Side-chain replacements in a minibinder against a TrmB domain-containing protein

The surface covered by the binder was a largely hydrophobic stretch of helices and strands, edged with charged residues, on a transcription regulator TrmB N-terminal domain-containing protein from Bacteria candidate phyla. The binder, 79 residues long, laid two helices across it. All structures and outcomes described here came from computational prediction, and none was measured in a laboratory.

Target sequence: MTNFLLKSIPPQSIKIYSFLEDGKSRTAKDIGKQLNIFPNAVYRAIRQLLELGFVRELEGYPIKYQAKSATDAMELYSLIMKQNFQDAFNAKNTHSNEKGLNMSFITTRKELLEQTKRDAEHTKNTFDHIVSGHEIPADSILAYKKSLERGVKIRIIVHQMPQKQMIESWKRMGVEIRYYPDIQGRIFIFDKRIIYFTSYNPKKKQEAIGMRFEYPPFALLMDELFEQKWKLGKTLT

Starting binder sequence: KKKRRFERWARRYLEAKMILGFAALFFPGELMVERRKNGGSDEPEESILELPDFIEQIEEELDRLYKERKREYERERRR

This is the structural model for those sequences.
């Protein structure tokens, strides 16, 4: 298993990867000539890129190298780094009877909505949010209603003033909402056990960024931060 | 008892700092921004820039919370 520190990518390796992104296979000699890089440095960078899975070696004489797509390369790198960190963290910070930190990185809007919906449907006690206030979670509305019927307390801090109609809709469902402008971003906390940090790309609707952490000590601390801001929040009428 | 309670809370804070530090270091957006430097723009894509800046802001908020809790603990010790 690769050491977390060994996965830092030097600028020269990034430069070579970017040159190979057109999908064409090239020899190390061609790479060095085109980029004006000494041969020893080219071979070091290629070895690193091969080890990390960013390029593939095509057998032949002479040997040629071809980039894997940036998306595929980054997914593999992210998986290896996540697993290494998670294993090290749990080995040092959790006891034998405790479930350790479980992290998930989410890169599509579909998957993010599916996972947050599932977590909302399984929430037993609390569901705390920080959001911008301009978005209605359309696919989550039924899950919110079912959660409220189970007695789950749903609270939302908005950092931008929402439309009056949206405020009325949330309050009719039984969701508590307050305005606090001095915090940014999107945070979801389920049962003080699961926390999400999320973002979306407004220009590419299928893309999203989500980090899901299942680890009560972290979620509890983040909920303390939520409570601090909630107390400072203005109730919306 | 109060010292042990504060130390348990402080452990949560340190663990959170480790988790957030990893998340901020690891985010694909910084790599994608570097790949787009050939276009001459210094500004990253909005979604990518938002999340790394947000993590830094959360770390700052947690640091403030830690300082507040430490002051409260020190005040209670003096009483």
């Amino acid at each position: 298993m690769t050491n977390f520190l060994l996965k830092s990518i030097p600028p020269q390796s990034i430069k070579i990867y970017s040159f190979l992104e057109d999908g064409k296979s090239r020899t190390a000699k061609d790479i060095g000539k085109q980029l004006n890089i000494f041969p020893n440095a080219v071979y070091r960078a290629i070895r690193q890129l091969l080890e990390l899975g960013f390029v593939r070696e095509l057998e032949g004489y002479p040997i040629k190298y071809q980039a894997k797509s940036a998306t595929d390369a980054m997914e593999l790198y992210s998986l290896i780094m996540k697993q290494n960190f998670q294993d090290a963290f749990n080995a040092k910070n959790t006891h034998s009877n405790e479930k350790g930190l479980n992290m998930s990185f989410i890169t599509t809007r579909k998957e993010l909505l599916e996972q947050t919906k599932r977590d909302a449907e399984h929430t037993k006690n609390t569901f705390d949010h920080i959001v911008s206030g301009h978005e209605i979670p359309a696919d989550s509305i039924l899950a919110y209603k079912k959660s409220l019927e189970r007695g789950v307390k749903i609270r939302i801090i908005v950092h931008q003033m929402p439309q009056k109609q949206m405020i009325e809709s949330w309050k009719r469902m039984g969701v508590e909402i307050r305005y606090y402008p001095d915090i940014q971003g999107r945070i979801f906390i389920f049962d003080k056990r699961i926390i999400y940090f999320t973002s979306y790309n407004p220009k590419k609707k299928q893309e999203a960024i989500g980090m899901r952490f299942e680890y009560p000590p972290f979620a509890l601390l983040m909920d303390e931060l939520f409570e601090q801001k909630w107390k400072l929040g203005k109730t919306l009428t | 008892k109060k010292k042990r309670r504060f130390e348990r809370w402080a452990r949560r804070y340190l663990e959170a700092k480790m988790i957030l530090g990893f998340a901020a270091l690891f985010f694909p957006g910084e790599l994608m921004v570097e790949r787009r430097k050939n276009g001459g723009s210094d500004e990253p894509e909005e979604s990518i820039l938002e999340l790394p800046d947000f993590i830094e802001q959360i770390e700052e908020e947690l640091d403030r919370l830690y300082k507040e809790r430490k002051r409260e603990y020190e005040r209670e010790r003096r009483r």

On the binder's first helix, Ile19 sat among the target's Phe89, Leu101, Phe213, Tyr215 and Phe218, while Phe22 lay against the region around target Met81, Phe85 and Phe105. On the second helix, Leu51, Phe54 and Ile55 covered target strand residues, including Phe197 and Met211. Binder Glu61 and Arg69 formed salt bridges with target Lys229 and Glu224. Each variant was built on the best design so far and compared with it.

The first variant was R35T/I58T. Binder Arg35, in the first helix, had no lasting target contact, and Ile58, in the second, lay against target Ile187 and Met222. The prediction was essentially unchanged, and the starting design was kept. The binder moved, with Thr58 meeting target Phe197 and Met222 and Thr35 remaining free. Threonine's branched shape and methyl group may have preserved enough of the packing.

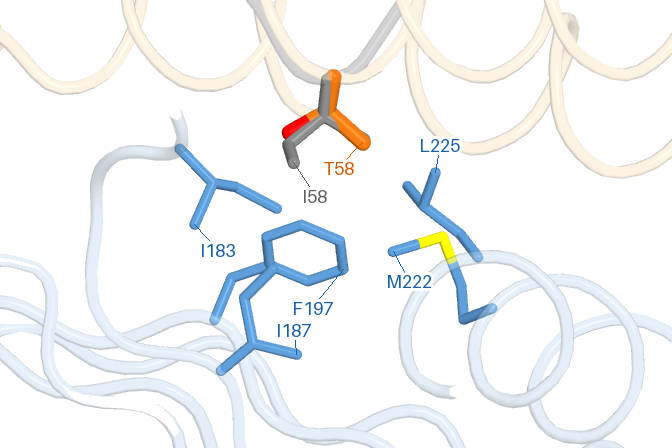
I58T near target Ile187, Phe197 and Met222, with the old side chain in gray, the new one in orange and target residues in blue. In every panel, a dashed line is a polar contact in that particular model; only those that persist from model to model count as bonds in the text.

In F27Q/I55R, the binder gave up first-helix Phe27, which touched target Ile209 and Met211, and second-helix Ile55, which also touched Met211. This variant came out far behind in the prediction. In an altered pose, Gln27 kept only Ile209, and Arg55 merely brushed target Ser8, Ile9 and Ile14. Polar and charged groups were probably poor substitutes over this nonpolar strand surface.

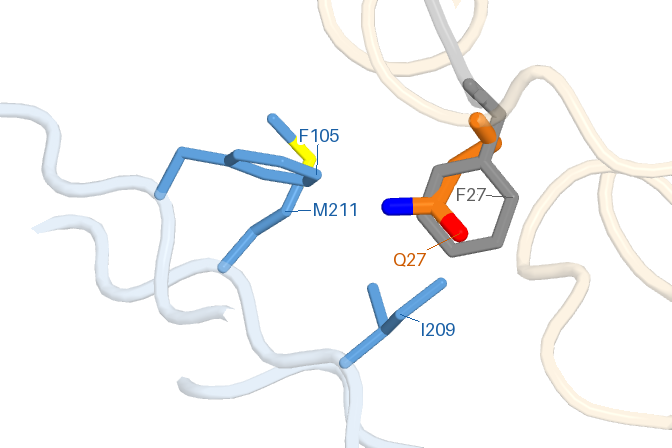
F27Q near target Phe105, Ile209 and Met211, with the old binder superimposed on the new pose.

I19Q/L65K replaced binder Ile19, in its mostly aromatic pocket, and second-helix Leu65, which rested against target Glu224. The predicted effect was strongly negative. The binder could not be placed reliably, so no new contacts could be assigned. Burying a glutamine amide among aromatic rings was a plausible cost, although Lys65 may have contributed.

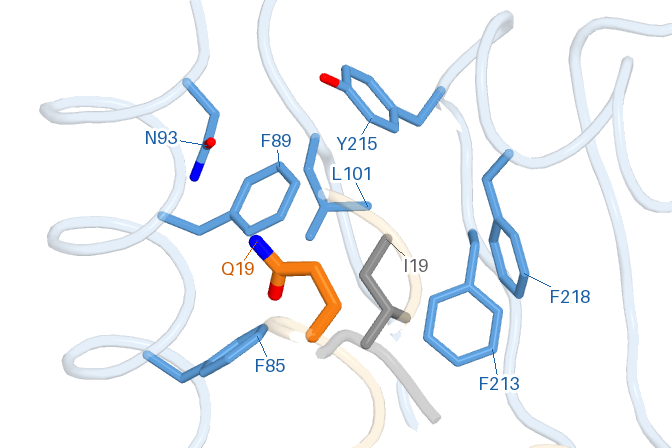
I19Q among target Phe89, Leu101, Phe213, Tyr215 and Phe218, with the variant superimposed on the earlier pose.

F22M/A23S altered neighbors in the first helix. Binder Phe22 had touched target Phe4, Met81, Lys82, Phe85, Met103 and Phe105, and Ala23 had touched Met211. The pair was predicted to stabilize the complex and became the best design so far. Met22 retained Met81, Lys82, Phe85 and Phe105, while Ser23 reached both Phe105 and Met211. As the binder resettled, its Phe26 left target Phe105 but gained a backbone hydrogen bond to Ser78. Flexible methionine may have allowed a better fit, but neither replacement was tested alone.

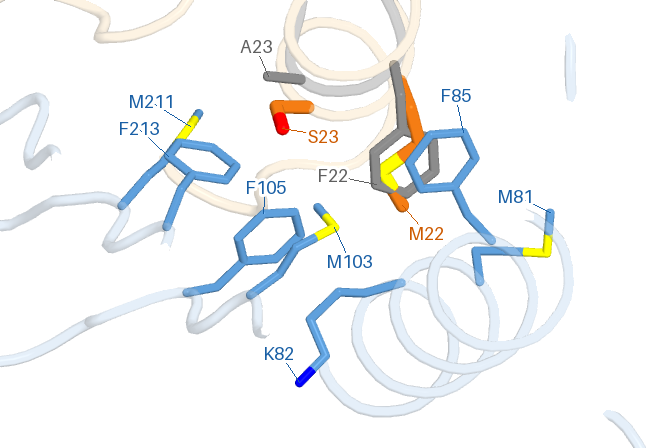
F22M/A23S beside target Met81, Lys82, Phe85, Phe105 and Met211.

Next came E15K/R35K, both in the first helix. Binder Glu15 lay against target Phe89 and hydrogen-bonded to Tyr215, whereas Arg35 had no regular partner. The prediction put this variant far behind. Lys15 touched target Phe89, Asn93 and Tyr215 without the hydrogen bond, and Lys35 only skimmed Gln160. Because position 35 had tolerated threonine, losing the hydrogen-bond acceptor at position 15 seemed the likelier cause.

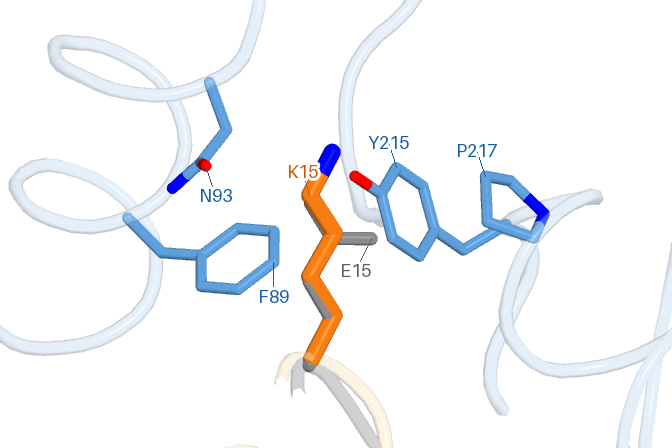
E15K beside target Phe89, Asn93 and Tyr215.

Y13L/M22V changed binder Tyr13, which grazed target Leu221, and Met22, which lay against Met81, Lys82, Phe85 and Phe105. The replacements were predicted to destabilize the complex severely. Leu13 settled against Leu221, but the binder shifted, taking Val22 to target Phe54, Met74 and Tyr77 and separating binder Ile19 from Phe85. Valine, short and branched next to the backbone, may have been unable to fill methionine's place.

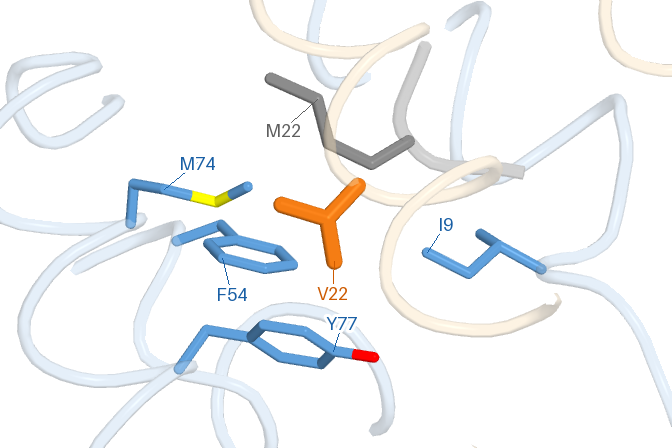
M22V near target Phe54, Met74 and Tyr77, with the old binder superimposed on the new pose.

R11E/A16I also fell in the first helix, where binder Arg11 hydrogen-bonded to target His95 and Ala16 sat against Phe218. Here the predicted effect was heavily negative. Glu11 found no lasting partner, and Ile16 touched Phe218 and Leu221 in a displaced pose. The larger side chain may have crowded a space suited to alanine, with the lost hydrogen bond as another possible cost.

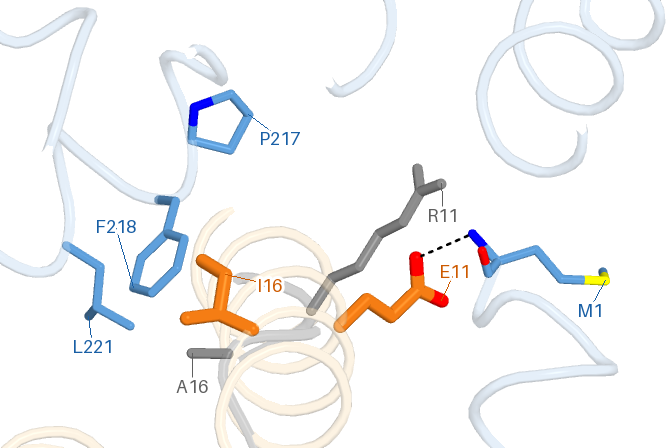
R11E/A16I with target Pro217, Phe218 and Leu221, the old binder superimposed on the new pose.

Before F27Y/E61K, binder Phe27 covered target Phe105, Ile209, Gly210 and Met211, and Glu61 touched Leu225 and paired with Lys229. The variant came out about level in the prediction and was not carried forward. Tyr27 kept most of the ring's packing and hydrogen-bonded to the backbone of target Ile106 and Gly210. Lys61 formed a salt bridge with target Asp182 instead. With acidic and basic partners both in reach, position 61 apparently accommodated either charge.

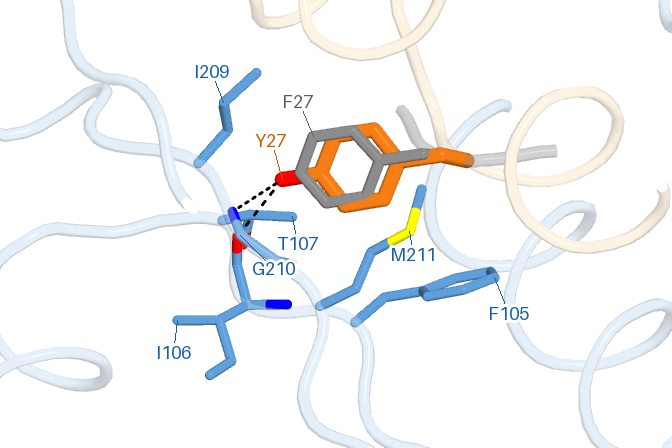
F27Y beside target Phe105, Ile106, Ile209, Gly210 and Met211.

Y13T/E45D involved binder Tyr13, at the fringe of target Leu221, and loop residue Glu45, which had no persistent contact. This pair came out behind in the prediction. Thr13 still grazed Leu221, and Asp45 brushed target Gln160. Elsewhere, packing was lost between binder Trp9 and target Glu224, binder Pro28 and target Ser78, and binder Leu51 and target Gly210. Contacts at the replaced positions did not explain the result.

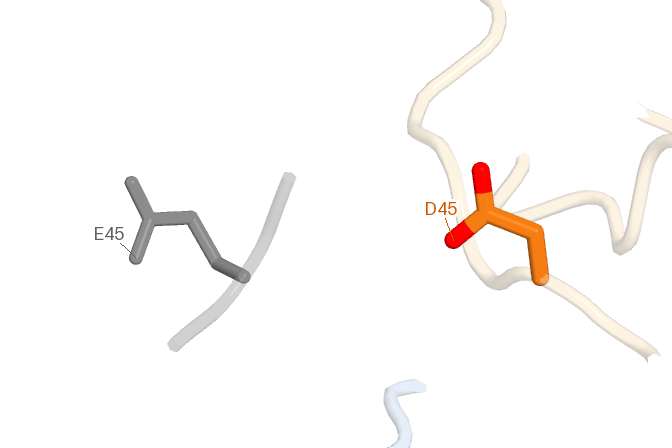
E45D, with the old binder superimposed on the new pose and no target residue close enough to be drawn.

L20E/F27I exchanged binder Leu20, which lay against target Phe197 and Phe218, and Phe27, over target Phe105 and Ile209 to Met211. A large destabilization of the complex was predicted, and no dependable binding arrangement emerged. A carboxylate between phenylalanines would probably be costly to bury, and isoleucine lacked the flat ring present in the tolerated Tyr27.

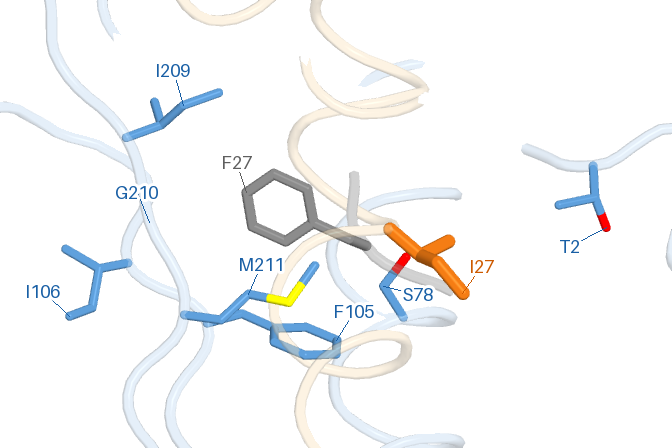
F27I near target Phe105, Ile209, Gly210 and Met211, with the variant superimposed on the earlier pose.

In G29A/L51F, binder Gly29 had been free of steady contact, and Leu51 had rested on target Phe197, Thr198, Gly210 and Met211. The predicted effect was neutral, leaving the best design so far in place. After some repositioning, Ala29 brushed target Met74, and Phe51 spread over Phe197, Thr198, Ser199, Ile209 and Met211. This strand surface seemed to have room for a larger hydrophobic group without rewarding it.

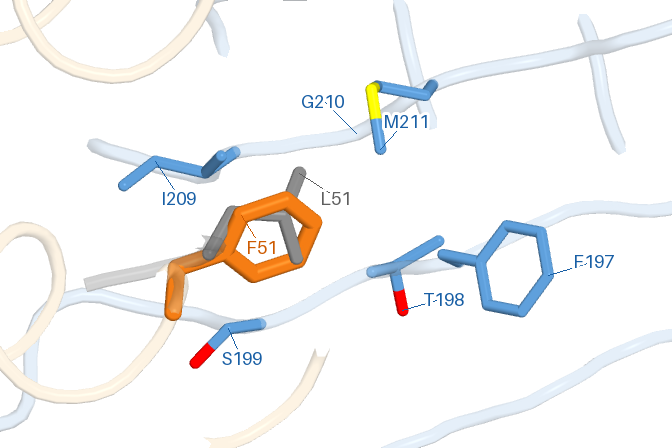
L51F over target Phe197, Thr198, Ser199, Ile209 and Met211.

A16G/M22I removed the binder's Ala16 methyl group from target Phe218 and its Met22 side chain from the site around Met81 and Phe85. The variant fell well behind in the prediction. Gly16 made only glancing contact with Phe218 and Leu221, Ile22 held no partner, and the shifted binder's Ile19 lost target Phe85 and Phe89. Glycine may have weakened the helix, while isoleucine, like valine, may have been too branched for position 22.

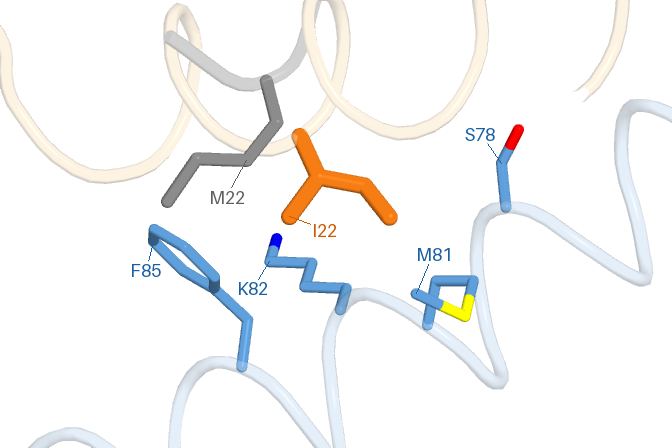
M22I near target Met81, Lys82 and Phe85, with the old binder superimposed on the new pose.

M32H/L65V replaced lightly engaged binder residues: Met32 skimmed target Ile209, and Leu65 skimmed Leu221, Glu224, Leu225 and Gln228. The predicted effect was sharply negative. His32 met target Asn201 and Val65 met Leu225, but the binder moved, separating its Ser23 from target Met211 and its Ile55 from Phe197. Binder Glu34 also approached the like-charged target Glu135. These indirect changes may have outweighed the new contacts.

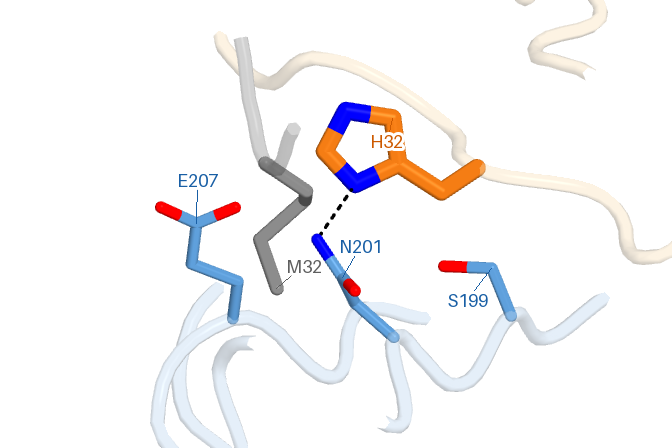
M32H near target Ser199, Asn201 and Glu207, with the old binder superimposed on the new pose.

F26Y/E30M lay in the first helix. Binder Phe26 touched target Met81 and made a backbone hydrogen bond to Ser78, while Glu30 had no regular contact. The variant came out ahead in the prediction and became the best design so far. Tyr26 lay against target Tyr77, Ser78, Met81 and Phe105, with a hydrogen bond to Ser78 and a backbone hydrogen bond to Tyr77. Met30 reached target Met74 and Ile209. The adjusted pose brought binder Met32 onto target Ile14, although binder Phe27 lost Phe105 and Ile209. Both the added hydroxyl and the exchange of an unpaired charge for a nonpolar chain could have helped.

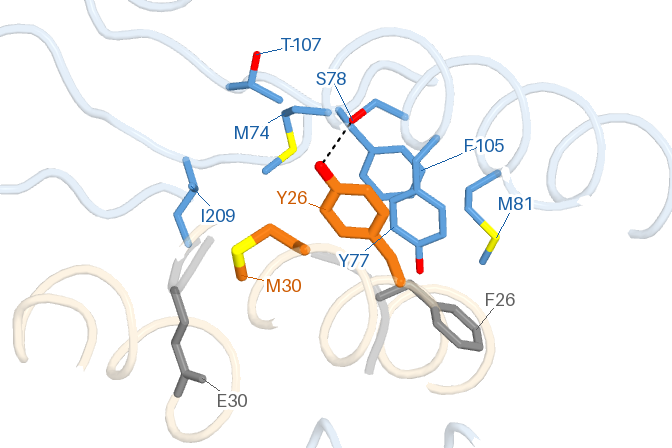
F26Y/E30M among target Met74, Tyr77, Ser78, Met81, Phe105 and Ile209.

I19V/M32Q shortened binder Ile19, then surrounded by target Phe85, Phe89, Leu101, Phe213, Tyr215 and Phe218, and replaced Met32, which touched Ile14, Tyr17 and Phe54. It was predicted to destabilize the complex greatly. Val19 no longer reached Leu101 or Tyr215, Gln32 had no stable contact, and binder Tyr26 lost its hydrogen bonds as the pose changed. An underfilled pocket and a polar group facing a nonpolar patch were both plausible causes.

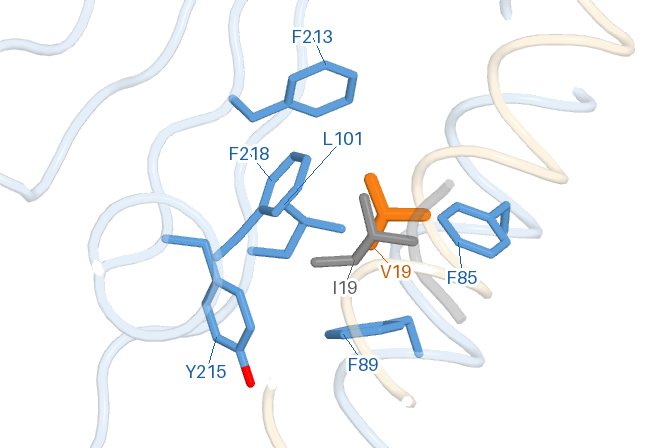
I19V among target Phe85, Phe89, Leu101, Phe213, Tyr215 and Phe218.

The best design overall carried F22M/A23S/F26Y/E30M. It came out ahead of the starting design in the prediction, and its interface was modelled with confidence.

Final binder sequence: KKKRRFERWARRYLEAKMILGMSALYFPGMLMVERRKNGGSDEPEESILELPDFIEQIEEELDRLYKERKREYERERRR

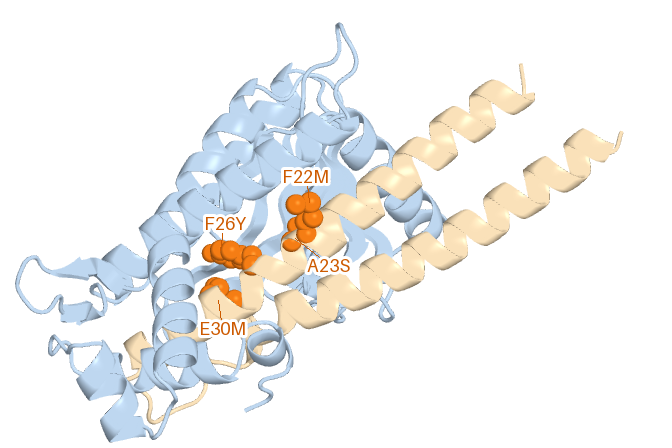
The final complex, with the target in pale blue, the binder in pale orange and side chains that differ from the start as orange spheres.

Because replacements were always paired, preferences at single positions remained inferences. On the binder's first helix, the predictions favored isoleucine at 19 in the target's aromatic pocket, leucine at 20 against target Phe197 and Phe218, alanine at 16, and glutamate at 15 to hydrogen-bond with target Tyr215. They also favored methionine at 22 with serine at 23, tyrosine at 26 with methionine at 30 along target Met74 to Met81, an aromatic ring at 27, and methionine at 32. On the second helix, nonpolar side chains at 51, 54, 55 and 62 covered the surface formed by target Phe197, Ile209, Met211 and Met222, while threonine at 58 and lysine at 61 appeared tolerable. The predictions argued against charges or amides at the hydrophobic positions 19, 20, 27 and 55, valine or isoleucine at 22, a smaller residue at 19, a change of size at 16, and a reversal of charge at 15.